Biochemist: The target is a DUF3592 domain-containing protein from Sphingomonadales: MMKLSKAWMPAFALAIGAVAAPAVAHHSFAMFDRSEEKTITGVVGKFAWTNPHVMIDMSVKDKQGNSARYRIESASVNILMREGWRVGAIKSGDRITVVYNPLKDGRRGGLLVKVRLADGTVLNG

The starting binder is a nanobody, numbered sequentially rather than by an antibody scheme: DVQLVESGGGLVQPGGSLRLSCAASESIFSGSRMAWYRQGPGEQRELVAVIFYRGTTEYADSVKGRFTISRDNAKNMVYLLMSNLRPEDTAVYYCNRYSGGPWGQGTQVTVSS

Predicted starting complex, target first:
């Protein structure tokens, strides 16, 4: 009695996958106090329209006239373009108001929530 | 103080589908990126999906192609359509702003045969 049950099957090697690298978004996420929103108004020093994150460097004057520098992180160029930002939406010298989630370590800056331009236009981060 | 209400969870078989809903107050929802998170038993809360105000989306690798986040800005609603569910998708699902804030109660999703 002949059995024809032998099929040639390649061995499936179950590779133990490398530990997924979950951390890139997570470490940026962990740096910010997302329970808090702060608002600053100041003058743009640099608007870095680059990947992986668009960055706003701005100066904010205190009551004594001293300038404090803030660095605000946003999404990638591609995401912000889909969300209605345009190249040149913010320029050096512009006066803007930024809402952001501050850094946990107290450095000046954080994660962008939204920007209001001098003409009243609102850009969502 | 109930500004986020998640719903639509339940018990479902592997391969099944569920649609989660999130009703958010205008103060949380307006102009914000919205996200779904989940927390499995004994695990940390993890990001599942993000939707930007104009509808741009991003997904965790573990759910790409199976989950779809959407929003209705007129109704202050966020949704998560979950398809081809697996046992490892079992968790309490939460919505919030991507930037964070107070958490709701969440909605339990259990995937079991």
């Amino acid at each position: 009695m002949m059995k024809l049950s032998k099929a040639w099957m390649p061995a499936f090697a179950l590779a133990i996958g490398a530990v997924a690298a979950p951390a890139v978004a997570h470490h940026s996420f962990a740096m910010f106090d997302r329970s808090e929103e702060k608002t600053i108004t100041g003058v743009v020093g640099k608007f870095a329209w680059t990947n992986p994150h668009v960055m706003i460097d701005m100066s904010v004057k205190d009551k004594q006239g001293n300038s404090a520098r803030y660095r605000i992180e946003s999404a990638s160029v591609n995401i912000l373009m889909r969300e209605g930002w345009r190249v040149g939406a913010i320029k050096s010298g512009d006066r803007i108001t930024v809402v952001y989630n501050p850094l946990k370590d107290g450095r000046r800056g954080g994660l962008l929530v939204k920007v209001r331009l001098a003409d009243g236009t609102v850009l969502n981060g | 103080d109930v500004q986020l209400v998640e719903s639509g969870g339940g018990l479902v078989q592997p391969g099944g589908s569920l649609r989660l809903s999130c009703a958010a107050s205008e103060s949380i929802f307006s102009g914000s990126r919205m996200a779904w998170y989940r927390q499995g038993p004994g695990e940390q809360r993890e990001l599942v999906a993000v939707i930007f105000y104009r509808g741009t989306t991003e997904y965790a690798d573990s759910v790409k192609g199976r989950f779809t986040i959407s929003r209705d800005n007129a109704k202050n609603m966020v949704y998560l359509l979950m398809s081809n569910l697996r046992p490892e998708d079992t968790a309490v699902y939460y919505c919030n702003r991507y930037s964070g804030g107070p958490w709701g109660q969440g909605t339990q999703v259990t995937v079991s045969s």

Where do they meet?

Structural biologist: The binder's CDR2 lies against the target's helical residues Ile79, Arg82 and Glu83. In CDR1, Arg33 reaches target Gly125. In CDR3, Arg97 forms a salt bridge with target Glu37, while Tyr98 joins framework Tyr37 against target Phe29. Every structure and outcome here comes from computation, with no measurement behind it.

Biochemist: The first candidate carries Phe52Met and Tyr53Ser in CDR2, and Ser99Ala in CDR3. How does it fare?

Structural biologist: It is expected to hurt, and no reliable binding arrangement emerges. Phe52 normally rests against target Ala75, Ile79, Glu83 and Gly125. Flexible methionine may fill that space less well, but the three mutations cannot be separated.

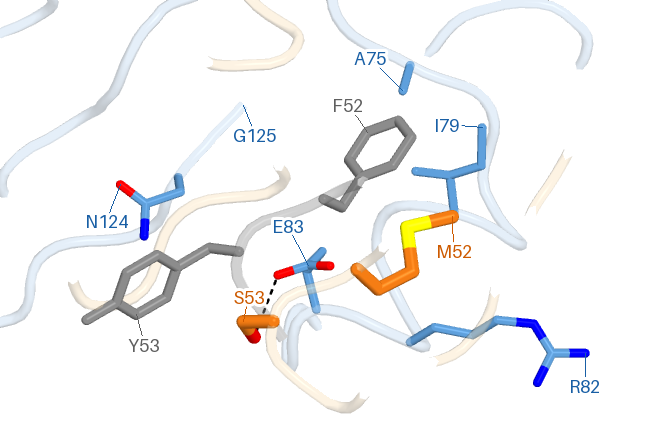
Phe52Met and Tyr53Ser near target Ala75, Ile79 and Glu83, with old side chains gray, new ones orange and target residues blue. Throughout, dashed lines are the polar contacts of just the one model drawn; a bond that most other predictions lack is treated as absent in the text.

Biochemist: What about Gly31Tyr in CDR1, with Tyr53Asp and Gly55Pro?

Structural biologist: These are expected to hurt, leaving the placement uncertain. Tyr53's backbone hydrogen-bonds to target Glu83, which Gly55 grazes. Aspartate could repel that glutamate, and proline could distort the loop.

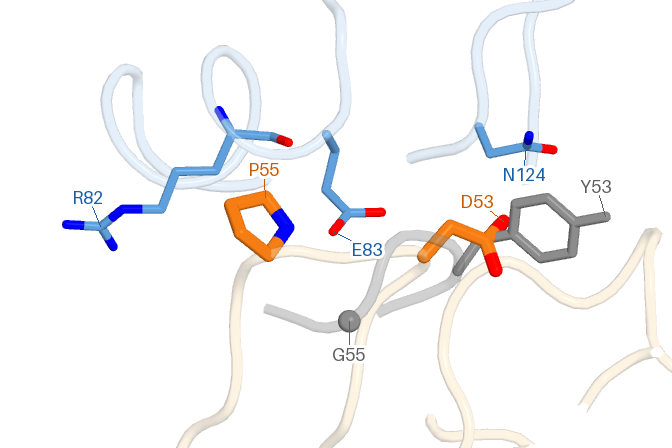
Tyr53Asp and Gly55Pro, overlaid on the earlier pose, near target Arg82 and Glu83.

Biochemist: And Thr56Glu, Tyr98Asp and Ser99Tyr?

Structural biologist: The trio is expected to hurt, with no dependable complex. Acids replace both a hydrogen-bond partner of target Glu83 and a ring against target Phe29. Either could be costly.

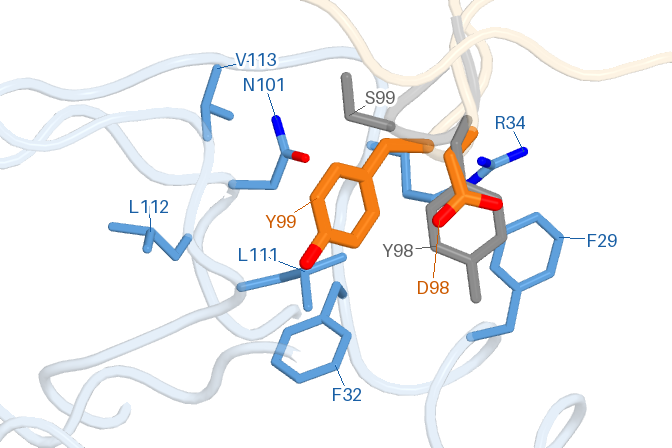
Ser99Tyr and Tyr98Asp, overlaid on the earlier pose, near target Phe29, Arg34 and Leu111.

Biochemist: Does Gly100Phe in CDR3 matter?

Structural biologist: It is expected to make little difference. Like glycine, the ring only brushes target Arg34. Binder Arg33 stops packing against target Gly125, and the starting design remains the incumbent.

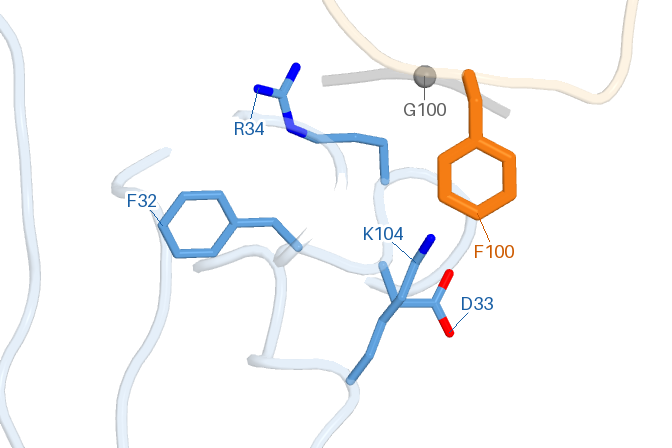
Gly100Phe near target Phe32 and Arg34, with the old binder overlaid on the new pose.

Biochemist: How about reversing a CDR2 charge with Glu58Lys?

Structural biologist: The predicted effect is about neutral, so it is not kept. Glutamate leans on target Ile79, while lysine hardly reaches it. With a nonpolar neighbour, the sign of the charge may matter little.

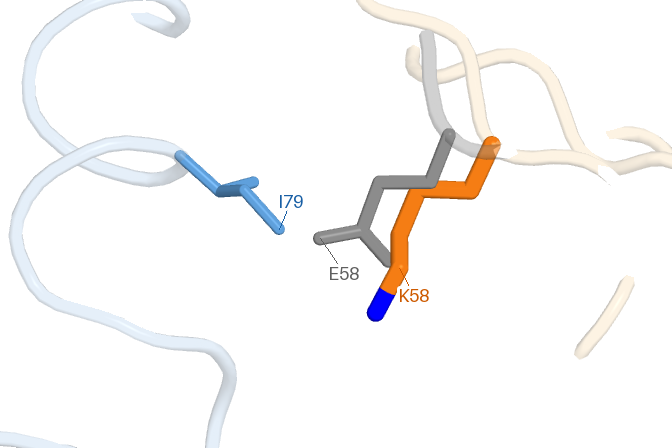
Glu58Lys beside target Ile79.

Biochemist: What comes of Tyr53Ser with Arg97Lys and Gly101Phe?

Structural biologist: They are expected to help, and this becomes the incumbent. Ser53 keeps the backbone hydrogen bond to target Glu83 and adds another, as suits a small hydroxyl beside a carboxylate. Lys97 preserves the salt bridge, and Phe101 makes no lasting contact.

Binder Ser99 gains a hydrogen bond to target Glu37, and Gly100 pairs backbones with target Arg34. Meanwhile, Arg33 and Tyr98 lose their packing on target Gly125 and Phe29, respectively. No single mutation can take the credit.

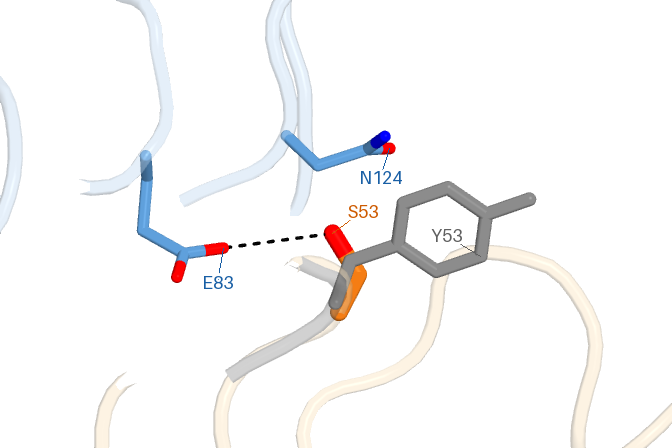
Tyr53Ser near target Glu83 and Asn124.

Biochemist: What does Tyr98Phe do to that design?

Structural biologist: This is expected to help and is carried forward. The incumbent's tyrosine touches target Leu111 and hydrogen-bonds through its backbone to target Arg34. Phenylalanine keeps both and also nestles against target Phe29 and Arg34, although binder Tyr37 loses contact with Phe29. Shedding the hydroxyl probably suits these largely nonpolar surroundings.

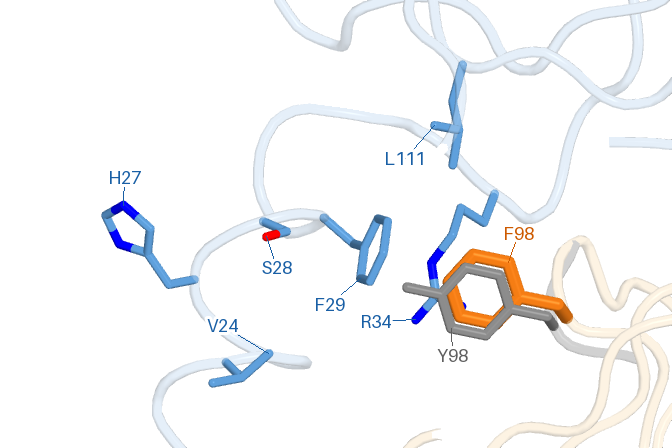
Tyr98Phe near target Phe29, Arg34 and Leu111.

Biochemist: Next, Arg54Tyr, Gly55Ala and Phe98Trp?

Structural biologist: Together they are expected to hurt badly, and the binder has no convincing placement. In the incumbent, Arg54 and Gly55 both hydrogen-bond to target Glu83. That grip may be disturbed, or tryptophan may be too bulky beside target Phe29.

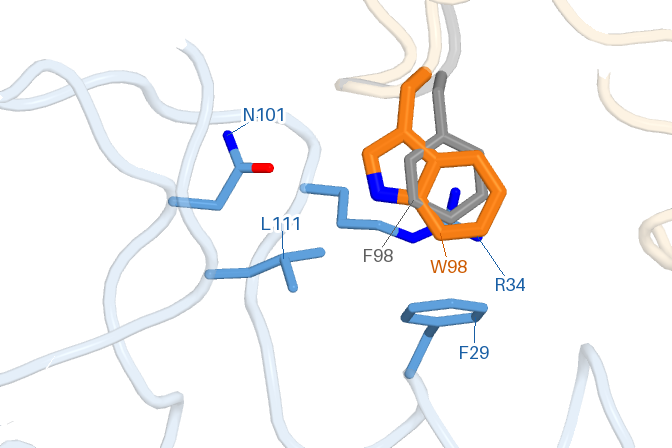
Phe98Trp, overlaid on the earlier pose, near target Phe29, Arg34 and Leu111.

Biochemist: And Glu58Ile with Tyr59Leu in CDR2?

Structural biologist: The pair is expected to help, giving a new incumbent. Ile58 lies against target Ile79 as glutamate did, plausibly a better nonpolar match. Neither residue at position 59 holds onto the target. Binder Arg33 regains its packing on target Gly125 and hydrogen-bonds to the backbone of target Leu112. The gain belongs to the pair jointly.

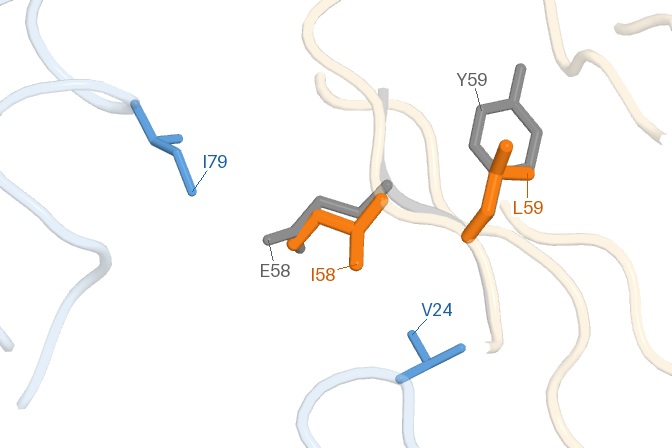
Glu58Ile and Tyr59Leu, with target Val24 and Ile79.

Biochemist: What about Arg33Lys, Phe52Glu and Arg54Leu?

Structural biologist: That set is expected to hurt severely, with no trustworthy arrangement. Lysine may not reproduce Arg33's contacts. Near target Glu83, the binder also gains an acid and loses a base, which could be electrostatically unfavorable.

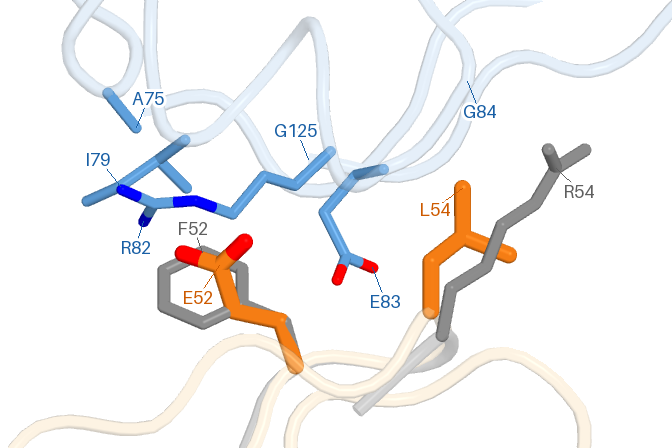
Arg54Leu and Phe52Glu, overlaid on the earlier pose, near target Ile79 and Glu83.

Biochemist: And Phe52Ser alone?

Structural biologist: By itself it is expected to hurt greatly, and the complex becomes uncertain. Serine presumably cannot span the surface from target Ala75 and Ile79 to Gly125 as the ring does.

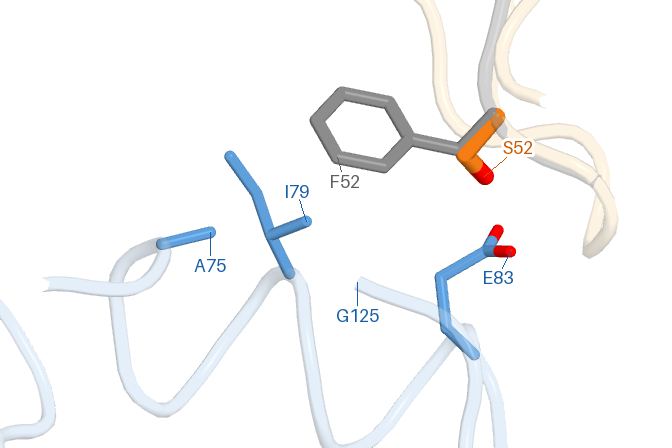
Phe52Ser, overlaid on the earlier pose, near target Ala75, Ile79, Glu83 and Gly125.

Biochemist: How do Arg54Glu and Phe98Arg fare?

Structural biologist: They are expected to hurt substantially, leaving no credible placement. Glu54 would sit by target Glu83, and Arg98 by target Arg34. Both bring like charges together, and the ring against target Phe29 is gone, so the cause is ambiguous.

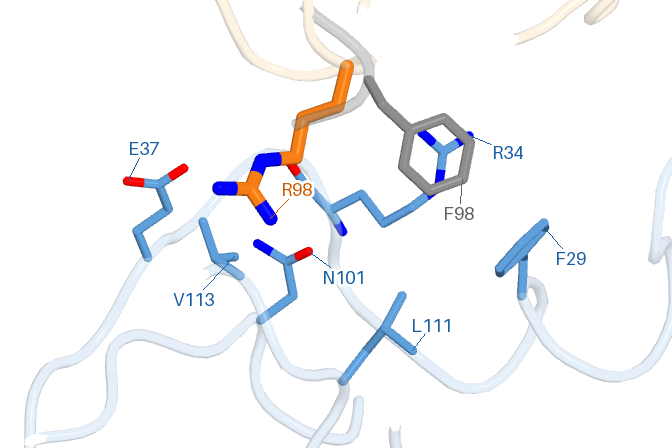
Phe98Arg, overlaid on the earlier pose, near target Phe29, Arg34 and Glu37.

Biochemist: What happens with Phe52Val?

Structural biologist: It is expected to hurt a great deal, and no reliable complex forms in the prediction. Valine is nonpolar but short and branched, suggesting that the patch around target Ile79 needs size and shape as well as hydrophobicity.

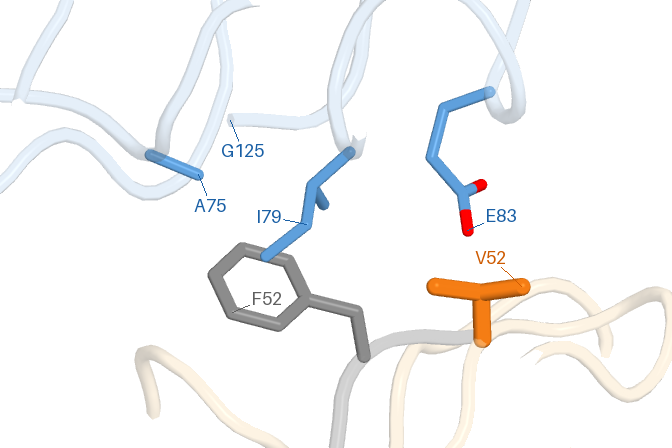
Phe52Val near target Ala75, Ile79, Glu83 and Gly125.

Biochemist: And Gly55Leu with Leu59Thr?

Structural biologist: The combination is expected to hurt. Gly55's backbone hydrogen bond to target Glu83 disappears, and leucine merely skims that residue. Position 59 stays clear of the target, so the loop change is the likelier cause, though it is not isolated.

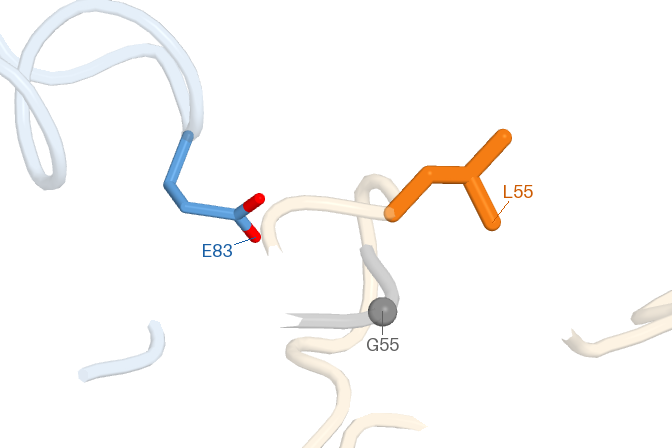
Gly55Leu beside target Glu83.

Biochemist: What does Phe52His do?

Structural biologist: It is expected to hurt, though less than serine or valine. Histidine still packs against target Ile79 and Glu83, but loses Ala75 and trades packing on Gly125 for a hydrogen bond to its backbone. A smaller, polar ring seems only a partial substitute.

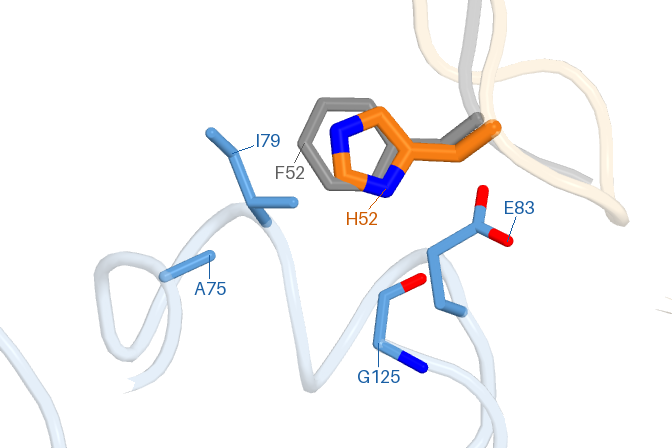
Phe52His near target Ala75, Ile79, Glu83 and Gly125.

Biochemist: And Gly55Asp?

Structural biologist: This mutation is expected to hurt. The backbone hydrogen bond to target Glu83 goes, and binder Phe52 slips off target Ala75. Since leucine also loses that bond, charge is probably not the whole explanation. Glycine may allow a backbone shape that other residues resist.

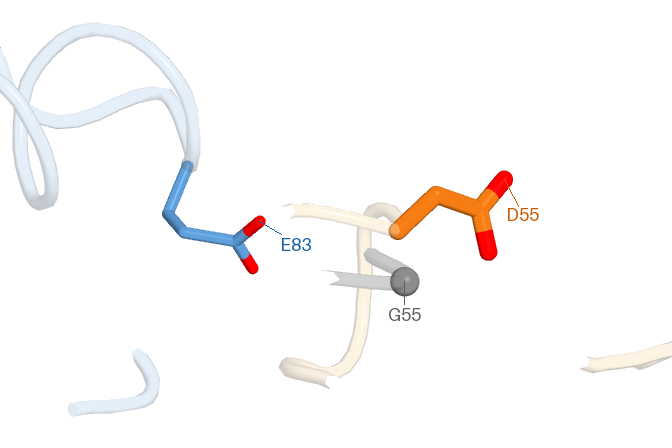
Gly55Asp beside target Glu83.

Biochemist: Which design comes out best overall?

Structural biologist: The one carrying Tyr53Ser, Glu58Ile, Tyr59Leu, Arg97Lys, Tyr98Phe and Gly101Phe. It is predicted to be far better than the start, although confidence in its interface is only moderate.

Its sequence is: DVQLVESGGGLVQPGGSLRLSCAASESIFSGSRMAWYRQGPGEQRELVAVIFSRGTTILADSVKGRFTISRDNAKNMVYLLMSNLRPEDTAVYYCNKFSGFPWGQGTQVTVSS

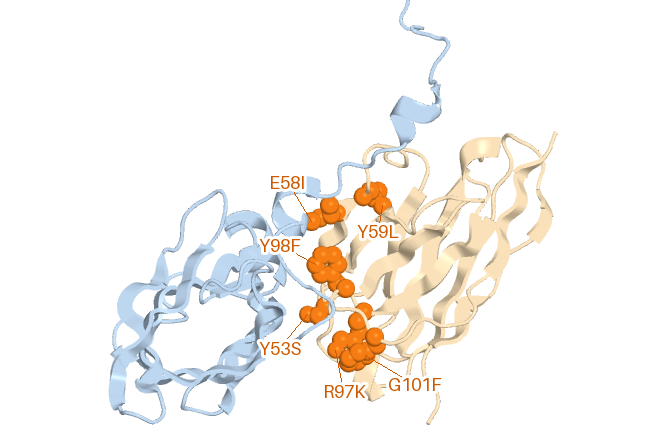
The whole final complex, with the target pale blue, the binder pale orange and side chains that differ from the start as orange spheres.

Biochemist: So what does this target want from a binder?

Structural biologist: The predictions favor a CDR2 that surrounds target Glu83 with hydrogen bonds from Ser53, Arg54, Gly55 and Thr56, many through the backbone. Alongside, they favor a large nonpolar ring at binder position 52, covering target Ala75, Ile79 and Gly125.

In CDR3, they favor phenylalanine at 98 against target Phe29 and Arg34, and the better designs keep a positive charge at 97 for target Glu37. Ile58 against target Ile79 and Arg33 reaching target Leu112 and Gly125 also feature, but their separate contributions are unknown.

The predictions argue most clearly against shrinking Phe52 or replacing Gly55. Acids at 53, 54 or 56 and a charge at 98 also look risky, though those appear only alongside other mutations.